Interviewer: The starting design is a 94-residue minibinder against a lipoyl-binding domain-containing protein from Bacillus taeanensis.

The target sequence is: MKQVIEALYSPCHGKVEEVYVKLGAYVYEWEKLFVIRTTEQIEEVSIGISGKISKLNIQKGDIVNPDMILAELEDDFVISGSD

The starting binder is: SAEKALSILKILIDELEKEAKKATSQDEFKILDKKYHNYREMLKIILLKNADDSSIVSKTKNLYKKLFIIISDLYLRLNPGSSAVAGIGLRIVQ

Predicted structure:
């Protein structure tokens, strides 16, 4: 059975200051899920999709960059690709 | 066909981009957000149905990224309380 997974990438280089979600949580689009501190400011990071967090790769204190996946969402939880 | 569907979606997404650049209100955002979700769903269906065709998969992922950038840039412009939107990438798991 095929499944679509959404990977969420960091928007910037910085240090994770807050993570507001846990593995298994359902999140809604435009929710603020992370706070990342850059050298110039604090970035409140929103998401543009909804879904269940199936993988959470970061915690407070981690250093991140735009190549890094912060979390994965199970897309077919909301989409009918699962029978 | 998948290529025809992607050609149509490219036109729709290009039109959405023009609308997004002009949008100034939350009411306009809500309308464009619905289009974003509709086009997003269509792209996911195309991806799932054509997972074995590397050309279709590549084209679909590129349109998906473009679509997401359009709506996220609009969101950030209209909602200054949010300072960033996470990037996305689609993956198929078999």
């Amino acid at each position: 059975m095929k499944q679509v997974i959404e990977a969420l990438y960091s928007p910037c280089h910085g240090k994770v200051e807050e993570v507001y979600v846990k593995l298994g949580a359902y999140v809604y689009e435009w929710e603020k899920l992370f706070v990342i501190r850059t050298t110039e400011q604090i970035e409140e990071v929103s998401i543009g999709i909804s879904g269940k967090i199936s993988k959470l790769n970061i915690q407070k204190g981690d250093i991140v960059n735009p190549d890094m996946i912060l979390a994965e969402l199970e897309d077919d939880f909301v989409i009918s690709g699962s029978d | 066909s998948a290529e025809k569907a992607l050609s149509i979606l490219k036109i729709l997404i290009d039109e959405l981009e023009k609308e997004a650049k002009k949008a100034t209100s939350q009411d306009e955002f809500k309308i464009l957000d619905k289009k974003y979700h509709n086009y997003r769903e269509m792209l996911k269906i195309i991806l799932l149905k054509n997972a074995d065709d590397s050309s279709i998969v590549s084209k679909t992922k590129n349109l998906y990224k473009k679509l997401f950038i359009i709506i996220s840039d609009l969101y950030l412009r209209l909602n200054p309380g949010s300072s960033a939107v996470a990037g996305i990438g689609l993956r198929i798991v078999q």

How does it sit?

Designer: Every structure and binding outcome here is computed, not measured. The binder's strand, Ala84 to Val93, forms backbone hydrogen bonds with two target segments, Gln3 to Tyr9 and Glu44 to Ser46. From binder helix 2, Arg40 makes salt bridges with target Glu6 and Asp75, and Lys44 also pairs with that aspartate. Binder Phe29, along with Ile71 and Tyr75 from helix 3, gathers around target Trp30.

Interviewer: What happens with Phe29Leu, Gly81Leu and Ala86Phe in the binder?

Designer: The predicted effect is strongly negative. In the parent, meaning the best design so far, Phe29 rests on target Trp30, loop residue Gly81 grazes target Lys32, and Ala86 pairs with the backbone of target Ser46. The variant cannot be placed reliably, so there are no new contacts to explain the loss.

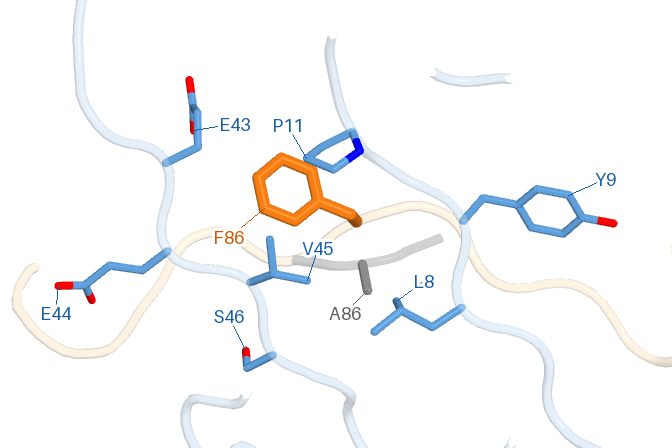
Ala86Phe near target Leu8, Val45 and Ser46, with the old side chain gray, the new one orange and target residues blue. Dashes in these pictures mark polar contacts in a single prediction; the text goes by what most predictions agree on, which may be fewer bonds.

Interviewer: And Ile88Val alone, in the strand?

Designer: Predicted binding is essentially unchanged, so the parent stays. Isoleucine only skims the target, while valine, one carbon smaller, settles against target Glu6 and Ile49. Some packing appears elsewhere, but binder Arg40 loses its salt bridge to target Asp75, and these changes may cancel.

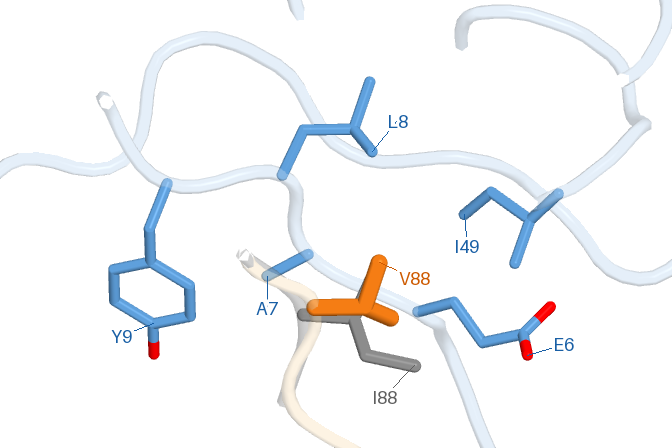
Ile88Val beside target Glu6, Leu8 and Ile49.

Interviewer: What about His37Gln, Arg40Ile and Ala86Glu?

Designer: That variant is predicted to bind far more weakly, and its position on the target is uncertain. The parent's His37 hydrogen-bonds to target Glu29, and its Arg40 pairs with two carboxylates. Removing a positive charge while adding a negative one plausibly suits this acidic target poorly.

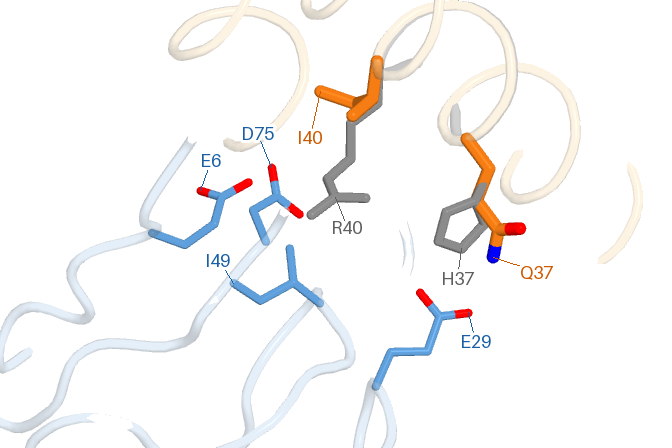
Arg40Ile and His37Gln, laid onto the parent's pose, with target Glu6, Glu29, Ile49 and Asp75.

Interviewer: How do Val85Ser, Ala86Lys and Arg91Thr fare along the strand?

Designer: Their predicted effect is negative. Ser85 gains hydrogen bonds to the target backbone and touches target Leu8, but gives up valine's packing against target Trp30 and Ile47. Lys86 finds no lasting partner, and Thr91 keeps its backbone pairing without arginine's salt bridge to target Glu72. The new bonds apparently do not repay the losses.

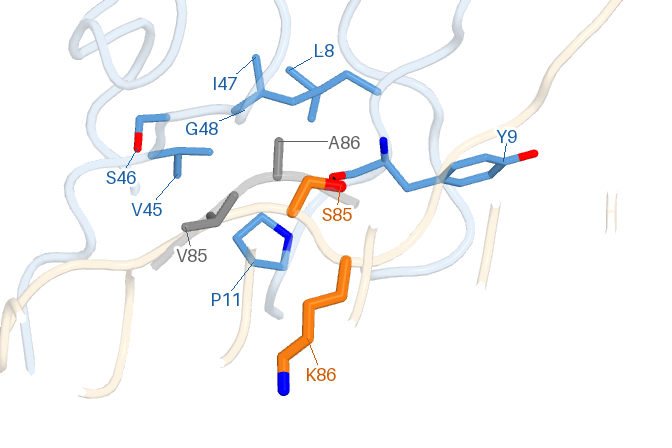
Val85Ser and Ala86Lys near target Leu8, Tyr9, Ser46 and Ile47.

Interviewer: What does Glu41Lys do in helix 2?

Designer: The variant is predicted to bind more tightly and becomes the parent. Glutamate had no stable target contact, whereas lysine lies against target Phe77. Its long hydrocarbon stem can pack on an aromatic ring, and reversing the charge probably helps near an acidic target, although no new salt bridge appears.

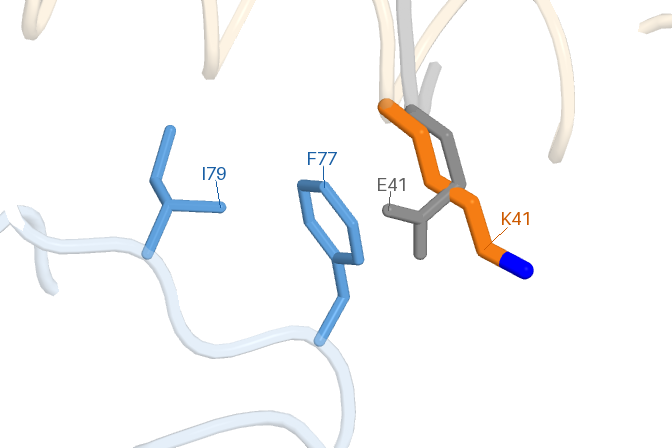
Glu41Lys with target Phe77 and Ile79.

Interviewer: And next door, Arg40Lys?

Designer: Here the predicted effect is negative. Arginine bridges target Glu6 and Asp75 and leans on target Ile49, while lysine loses both salt bridges and only brushes target Gly48 and Ile49. Since the charge is the same, the site seems to need the reach and multiple hydrogen-bond donors of arginine's guanidinium group.

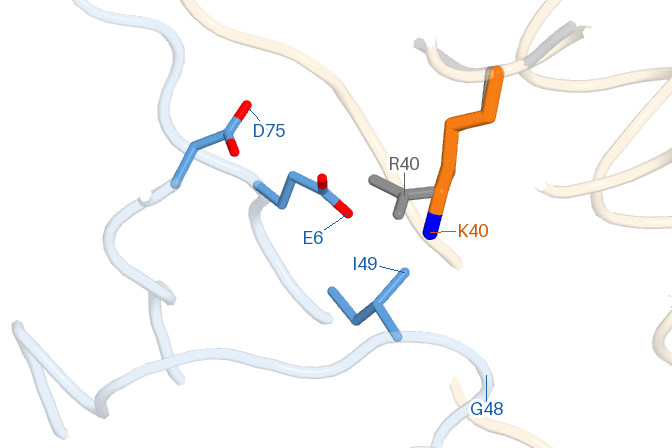
Arg40Lys among target Glu6, Gly48, Ile49 and Asp75.

Interviewer: What comes of Leu47Arg, Ile88Val and Gln94Ser?

Designer: This combination is predicted to bind more weakly. In helix 2, Arg47 abandons leucine's hydrophobic contact with target Val4. Val88 retains target Glu6 and Ile49 but loses Leu8, and the terminal Ser94 hardly reaches target Lys2, where glutamine packed. Ile88Val was neutral in the earlier parent, which casts suspicion on the other two.

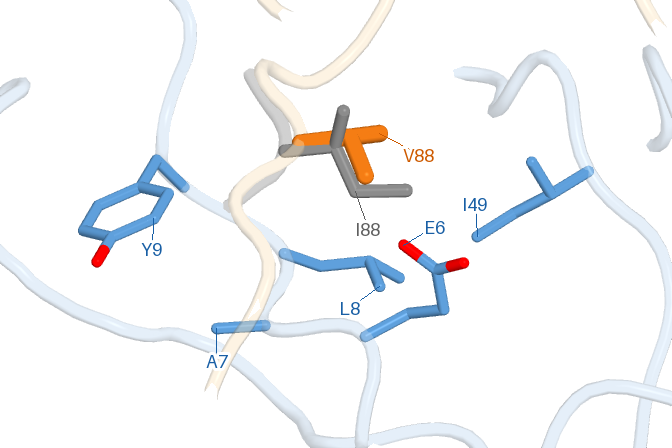
Ile88Val with target Glu6, Leu8, Tyr9 and Ile49.

Interviewer: Take Asp33Tyr, Ile45Tyr and Leu90Ile.

Designer: The predicted effect is negative. Tyr33 replaces a like-charge encounter with target Glu29 by a hydrogen bond and packing, but binder His37 loses its own bond to that glutamate. Farther along helix 2, Tyr45 loses isoleucine's contact with target Ile79, while Ile90 stays on target Val4. One apparent local repair may be outweighed by losses around it.

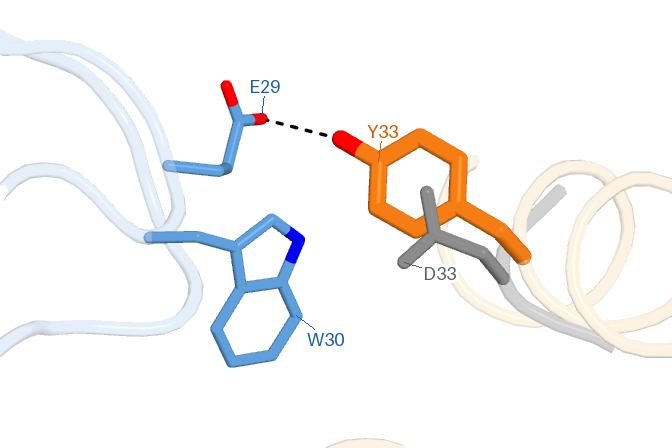
Asp33Tyr beside target Glu29 and Trp30.

Interviewer: How about Tyr36Glu, Leu48Phe and Val93Gly?

Designer: The result is predicted to bind more weakly. Glu36 trades tyrosine's hydrogen bond to the backbone of target Gly48 for likely repulsion from target Glu29. Phe48 still covers target Val4 and Ile79. Gly93 keeps its backbone pairing, but has no side chain to rest on target Ile5.

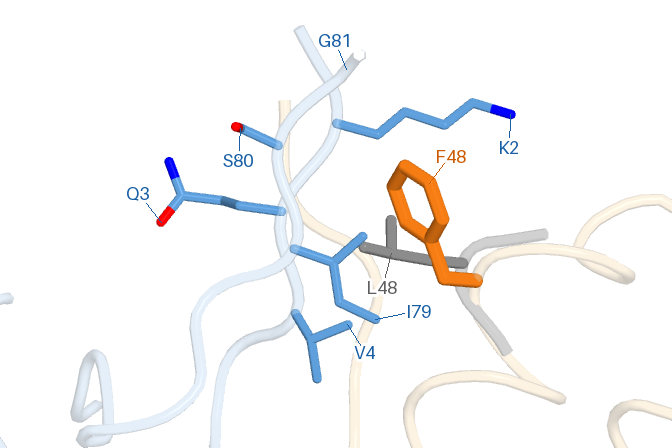
Leu48Phe near target Lys2, Gln3, Val4 and Ile79.

Interviewer: What does Tyr75Val do by itself?

Designer: Its predicted effect is strongly negative. This helix 3 position still touches target Trp30, and binder Val85 loses contact with target Ile47. That modest change hardly explains so large a drop. My inference is that a small, branched valine cannot replace a broad aromatic surface against tryptophan, and it is also less comfortable in a helix.

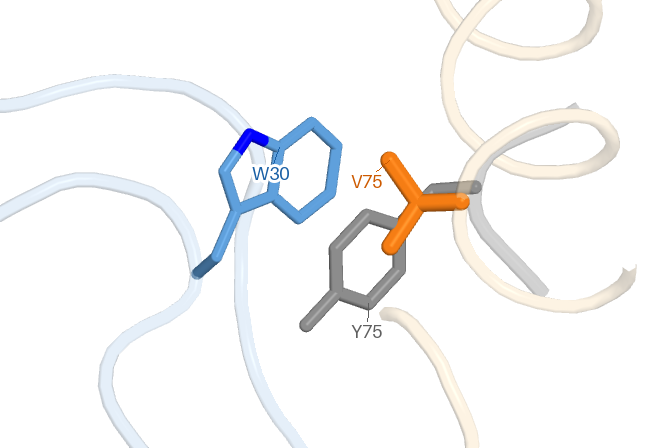
Tyr75Val next to target Trp30.

Interviewer: And Ser72Lys, Ala84Pro and Leu90His?

Designer: That variant is predicted to bind much more weakly. Proline has no amide hydrogen to donate, and Pro84 loses alanine's backbone bond with target Glu44. His90 stays on target Val4 and hydrogen-bonds to target Glu6, while binder Tyr64 loses its bond to that glutamate. Position 72 remains peripheral. Disrupted strand pairing is a plausible cause, though it is not isolated.

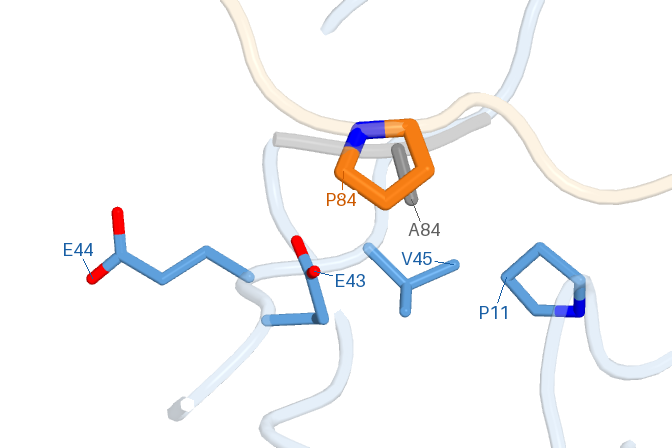
Ala84Pro with target Pro11, Glu43, Glu44 and Val45.

Interviewer: What follows from Leu47Pro, Tyr75Leu and Val93Phe?

Designer: The predicted effect is strongly negative, and the binder shifts on the target. Pro47, a likely helix breaker, meets target Tyr26 instead of Val4. Leu75 no longer holds target Trp30, and Phe93 loses valine's backbone bond to target Gln3 and its packing against Ile5. With so much displaced, blame cannot be apportioned.

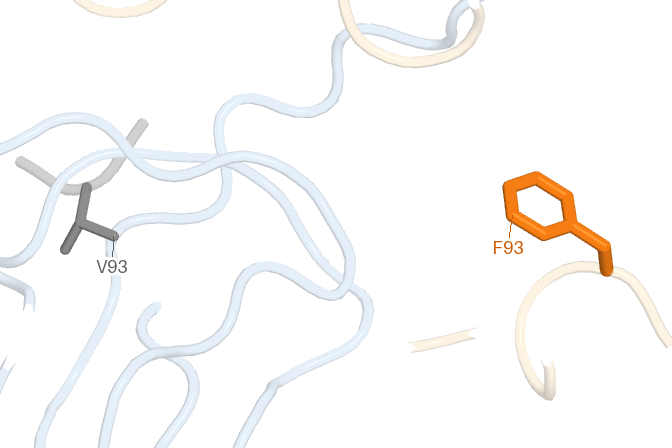
Val93Phe, with the parent laid onto the new pose and no target residue near enough to draw.

Interviewer: How do Leu48Val, Tyr64Ile and Gly89Met compare with the parent?

Designer: The variant is predicted to bind more weakly. The shorter Val48 keeps target Ile79 but loses Gln3 and Val4. In helix 3, Ile64 gives up tyrosine's hydrogen bond and packing with target Glu6, which also loses its salt bridge to binder Lys44. Met89 adds contact with target Tyr9, apparently too little to compensate.

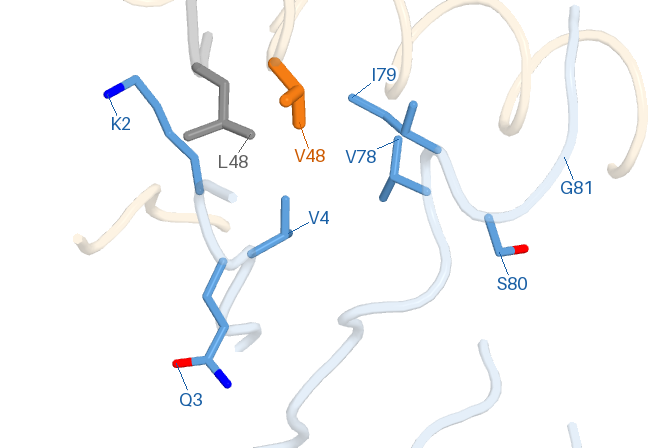
Leu48Val near target Gln3, Val4 and Ile79.

Interviewer: What about Tyr36Phe, Gly87Gln and Arg91Ile?

Designer: The predicted effect is positive, and all three pass into the new parent. Phe36 exchanges a hydrogen bond to target Gly48 for packing against target Ile49. Gln87 preserves the backbone pairing with target Tyr9. Ile91 loses the salt bridge to target Glu72 but packs against it, while keeping target Ile5 and Ala7. Isoleucine's preference for strands may help, though no single substitution can take the credit.

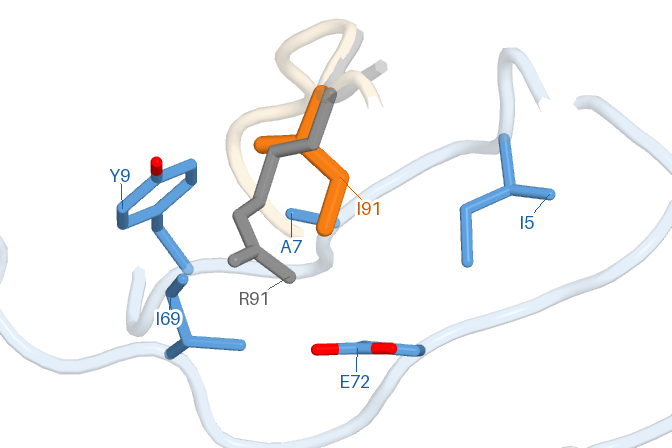
Arg91Ile among target Ile5, Ala7 and Glu72.

Interviewer: From there, what do Arg40Tyr, Ala86Val and Gly89Arg do?

Designer: They give a variant predicted to bind more weakly. Val86 gains packing against target Leu8, Val45 and Ile47, and Arg89 reaches target Tyr9. However, Tyr40 keeps only the contact with target Ile49, losing both salt bridges, and binder Tyr64 lets go of target Glu6. Extra packing seems a poor exchange for that polar network.

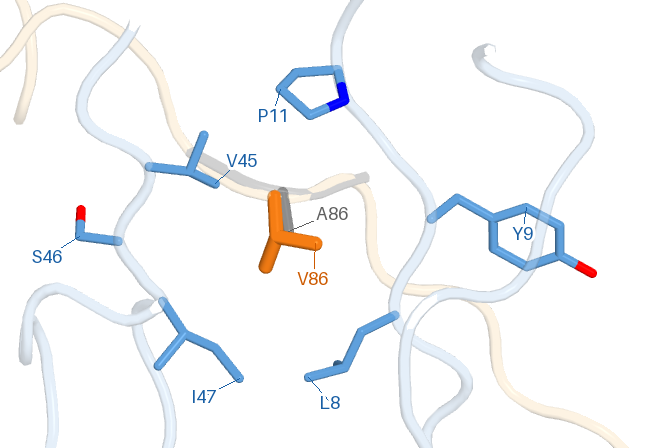
Ala86Val beside target Leu8, Val45, Ser46 and Ile47.

Interviewer: And Lys44Tyr, Leu48Ile and Gly89Ile?

Designer: Their predicted effect is negative. Tyr44 still touches target Val4 and Phe77, but cannot reproduce lysine's salt bridges with target Glu6 and Asp75. Leu48 spanned target Lys2, Val4 and Ile79 through Gly81, of which isoleucine retains only Val4. Ile89 picks up target Tyr9, but the losses along helix 2 probably matter more.

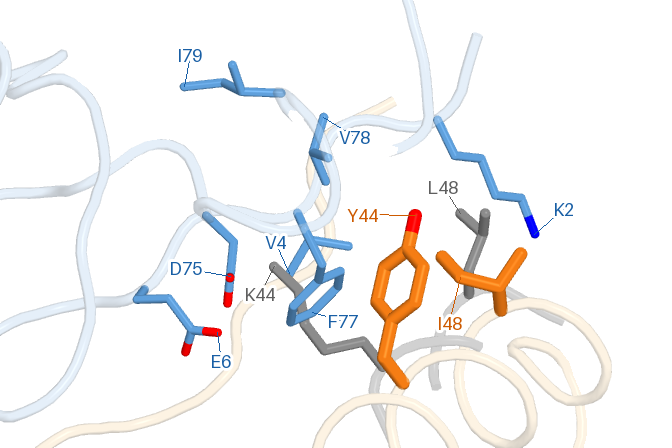
Lys44Tyr and Leu48Ile with target Val4, Glu6, Asp75, Phe77 and Ile79.

Interviewer: What happens with Phe36Tyr, Phe68Thr and Gln87Gly?

Designer: This variant is predicted to bind more tightly and becomes the parent. Positions 36 and 87 return to their starting residues, keeping their respective contacts with target Ile49 and Tyr9. In helix 3, Thr68 drops phenylalanine's contact with target Ile49, while binder His37 and Ile88 now pack there, and His37 regains its hydrogen bond to target Glu29. Removing the bulky ring may let its neighbours settle, but the reversions could also contribute.

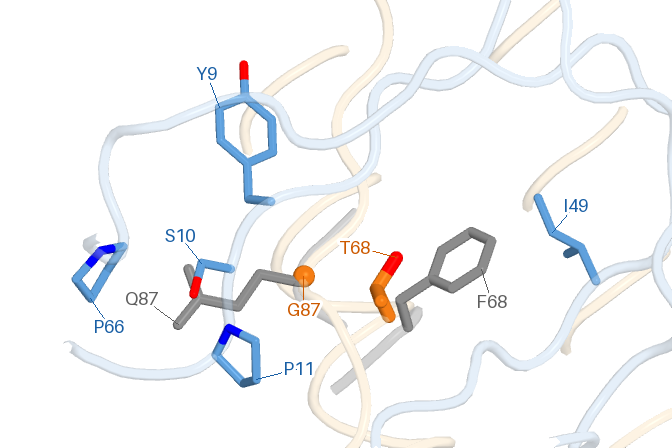
Gln87Gly and Phe68Thr near target Tyr9, Pro11 and Ile49.

Interviewer: How do Phe29Leu, Tyr75Gln and Ala86Ile fare?

Designer: The predicted effect is strongly negative. Two aromatic rings disappear from around target Trp30: Leu29 loses contact, although Gln75 still touches it. Ile86 packs against target Leu8, Val45 and Ile47 but loses the backbone bond to target Ser46, and binder Ser83 loses hydrogen bonds to target Glu43 and Glu44. Either disturbance could be costly.

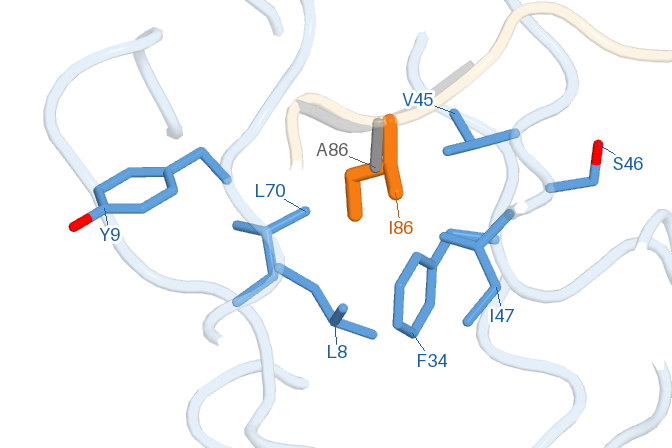
Ala86Ile among target Leu8, Val45, Ser46 and Ile47.

Interviewer: And Tyr75Glu, Ala86Thr and Ile92Val?

Designer: That variant is predicted to bind far more weakly. Glu75 still meets target Trp30, but offers a carboxylate in place of a ring. Thr86 loses the backbone bond to target Ser46, and binder Ser83 again loses its hydrogen bonds. Val92 keeps isoleucine's contact with target Lys2, making the other two substitutions likelier causes.

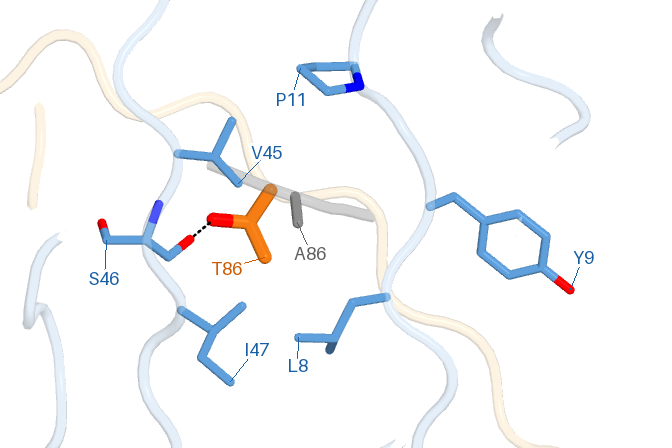
Ala86Thr near target Leu8, Ser46 and Ile47.

Interviewer: Which design comes out best overall?

Designer: The one carrying Glu41Lys, Phe68Thr and Arg91Ile. It is predicted to bind far more tightly than the start, with a confidently modelled interface.

Its sequence is: SAEKALSILKILIDELEKEAKKATSQDEFKILDKKYHNYRKMLKIILLKNADDSSIVSKTKNLYKKLTIIISDLYLRLNPGSSAVAGIGLIIVQ

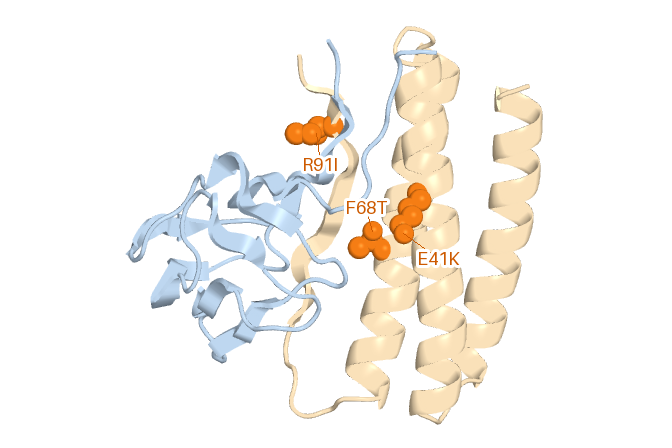
The final complex, with the target pale blue, the binder pale orange and the side chains from Glu41Lys, Phe68Thr and Arg91Ile as orange spheres.

Interviewer: So what does this target want from a binder?

Designer: The predictions favor a continuously paired strand from binder Ala84 to Val93, with hydrophobic side chains such as Val85, Ile88, Ile91 and Val93 lying against the target. They favor keeping alanine at 84 and 86. Proline at 84 and every larger residue tried at 86 appeared in losing variants, though always alongside other substitutions.

On helix 2, they favor positive charge: arginine specifically at 40 and lysine at 44 for target Glu6 and Asp75, plus lysine at 41 against target Phe77. Binder Tyr64 adds a hydrogen bond to target Glu6, while Leu47 and Leu48 cover target Val4. Around target Trp30 they favor aromatic rings, most clearly binder Tyr75 and less certainly Phe29, whereas position 68 can do without one.

They argue against removing the ring at 75, adding acidic residues near the target's carboxylates, putting proline in the contact helix, and gaining packing at the expense of backbone pairing or the salt bridges from positions 40 and 44.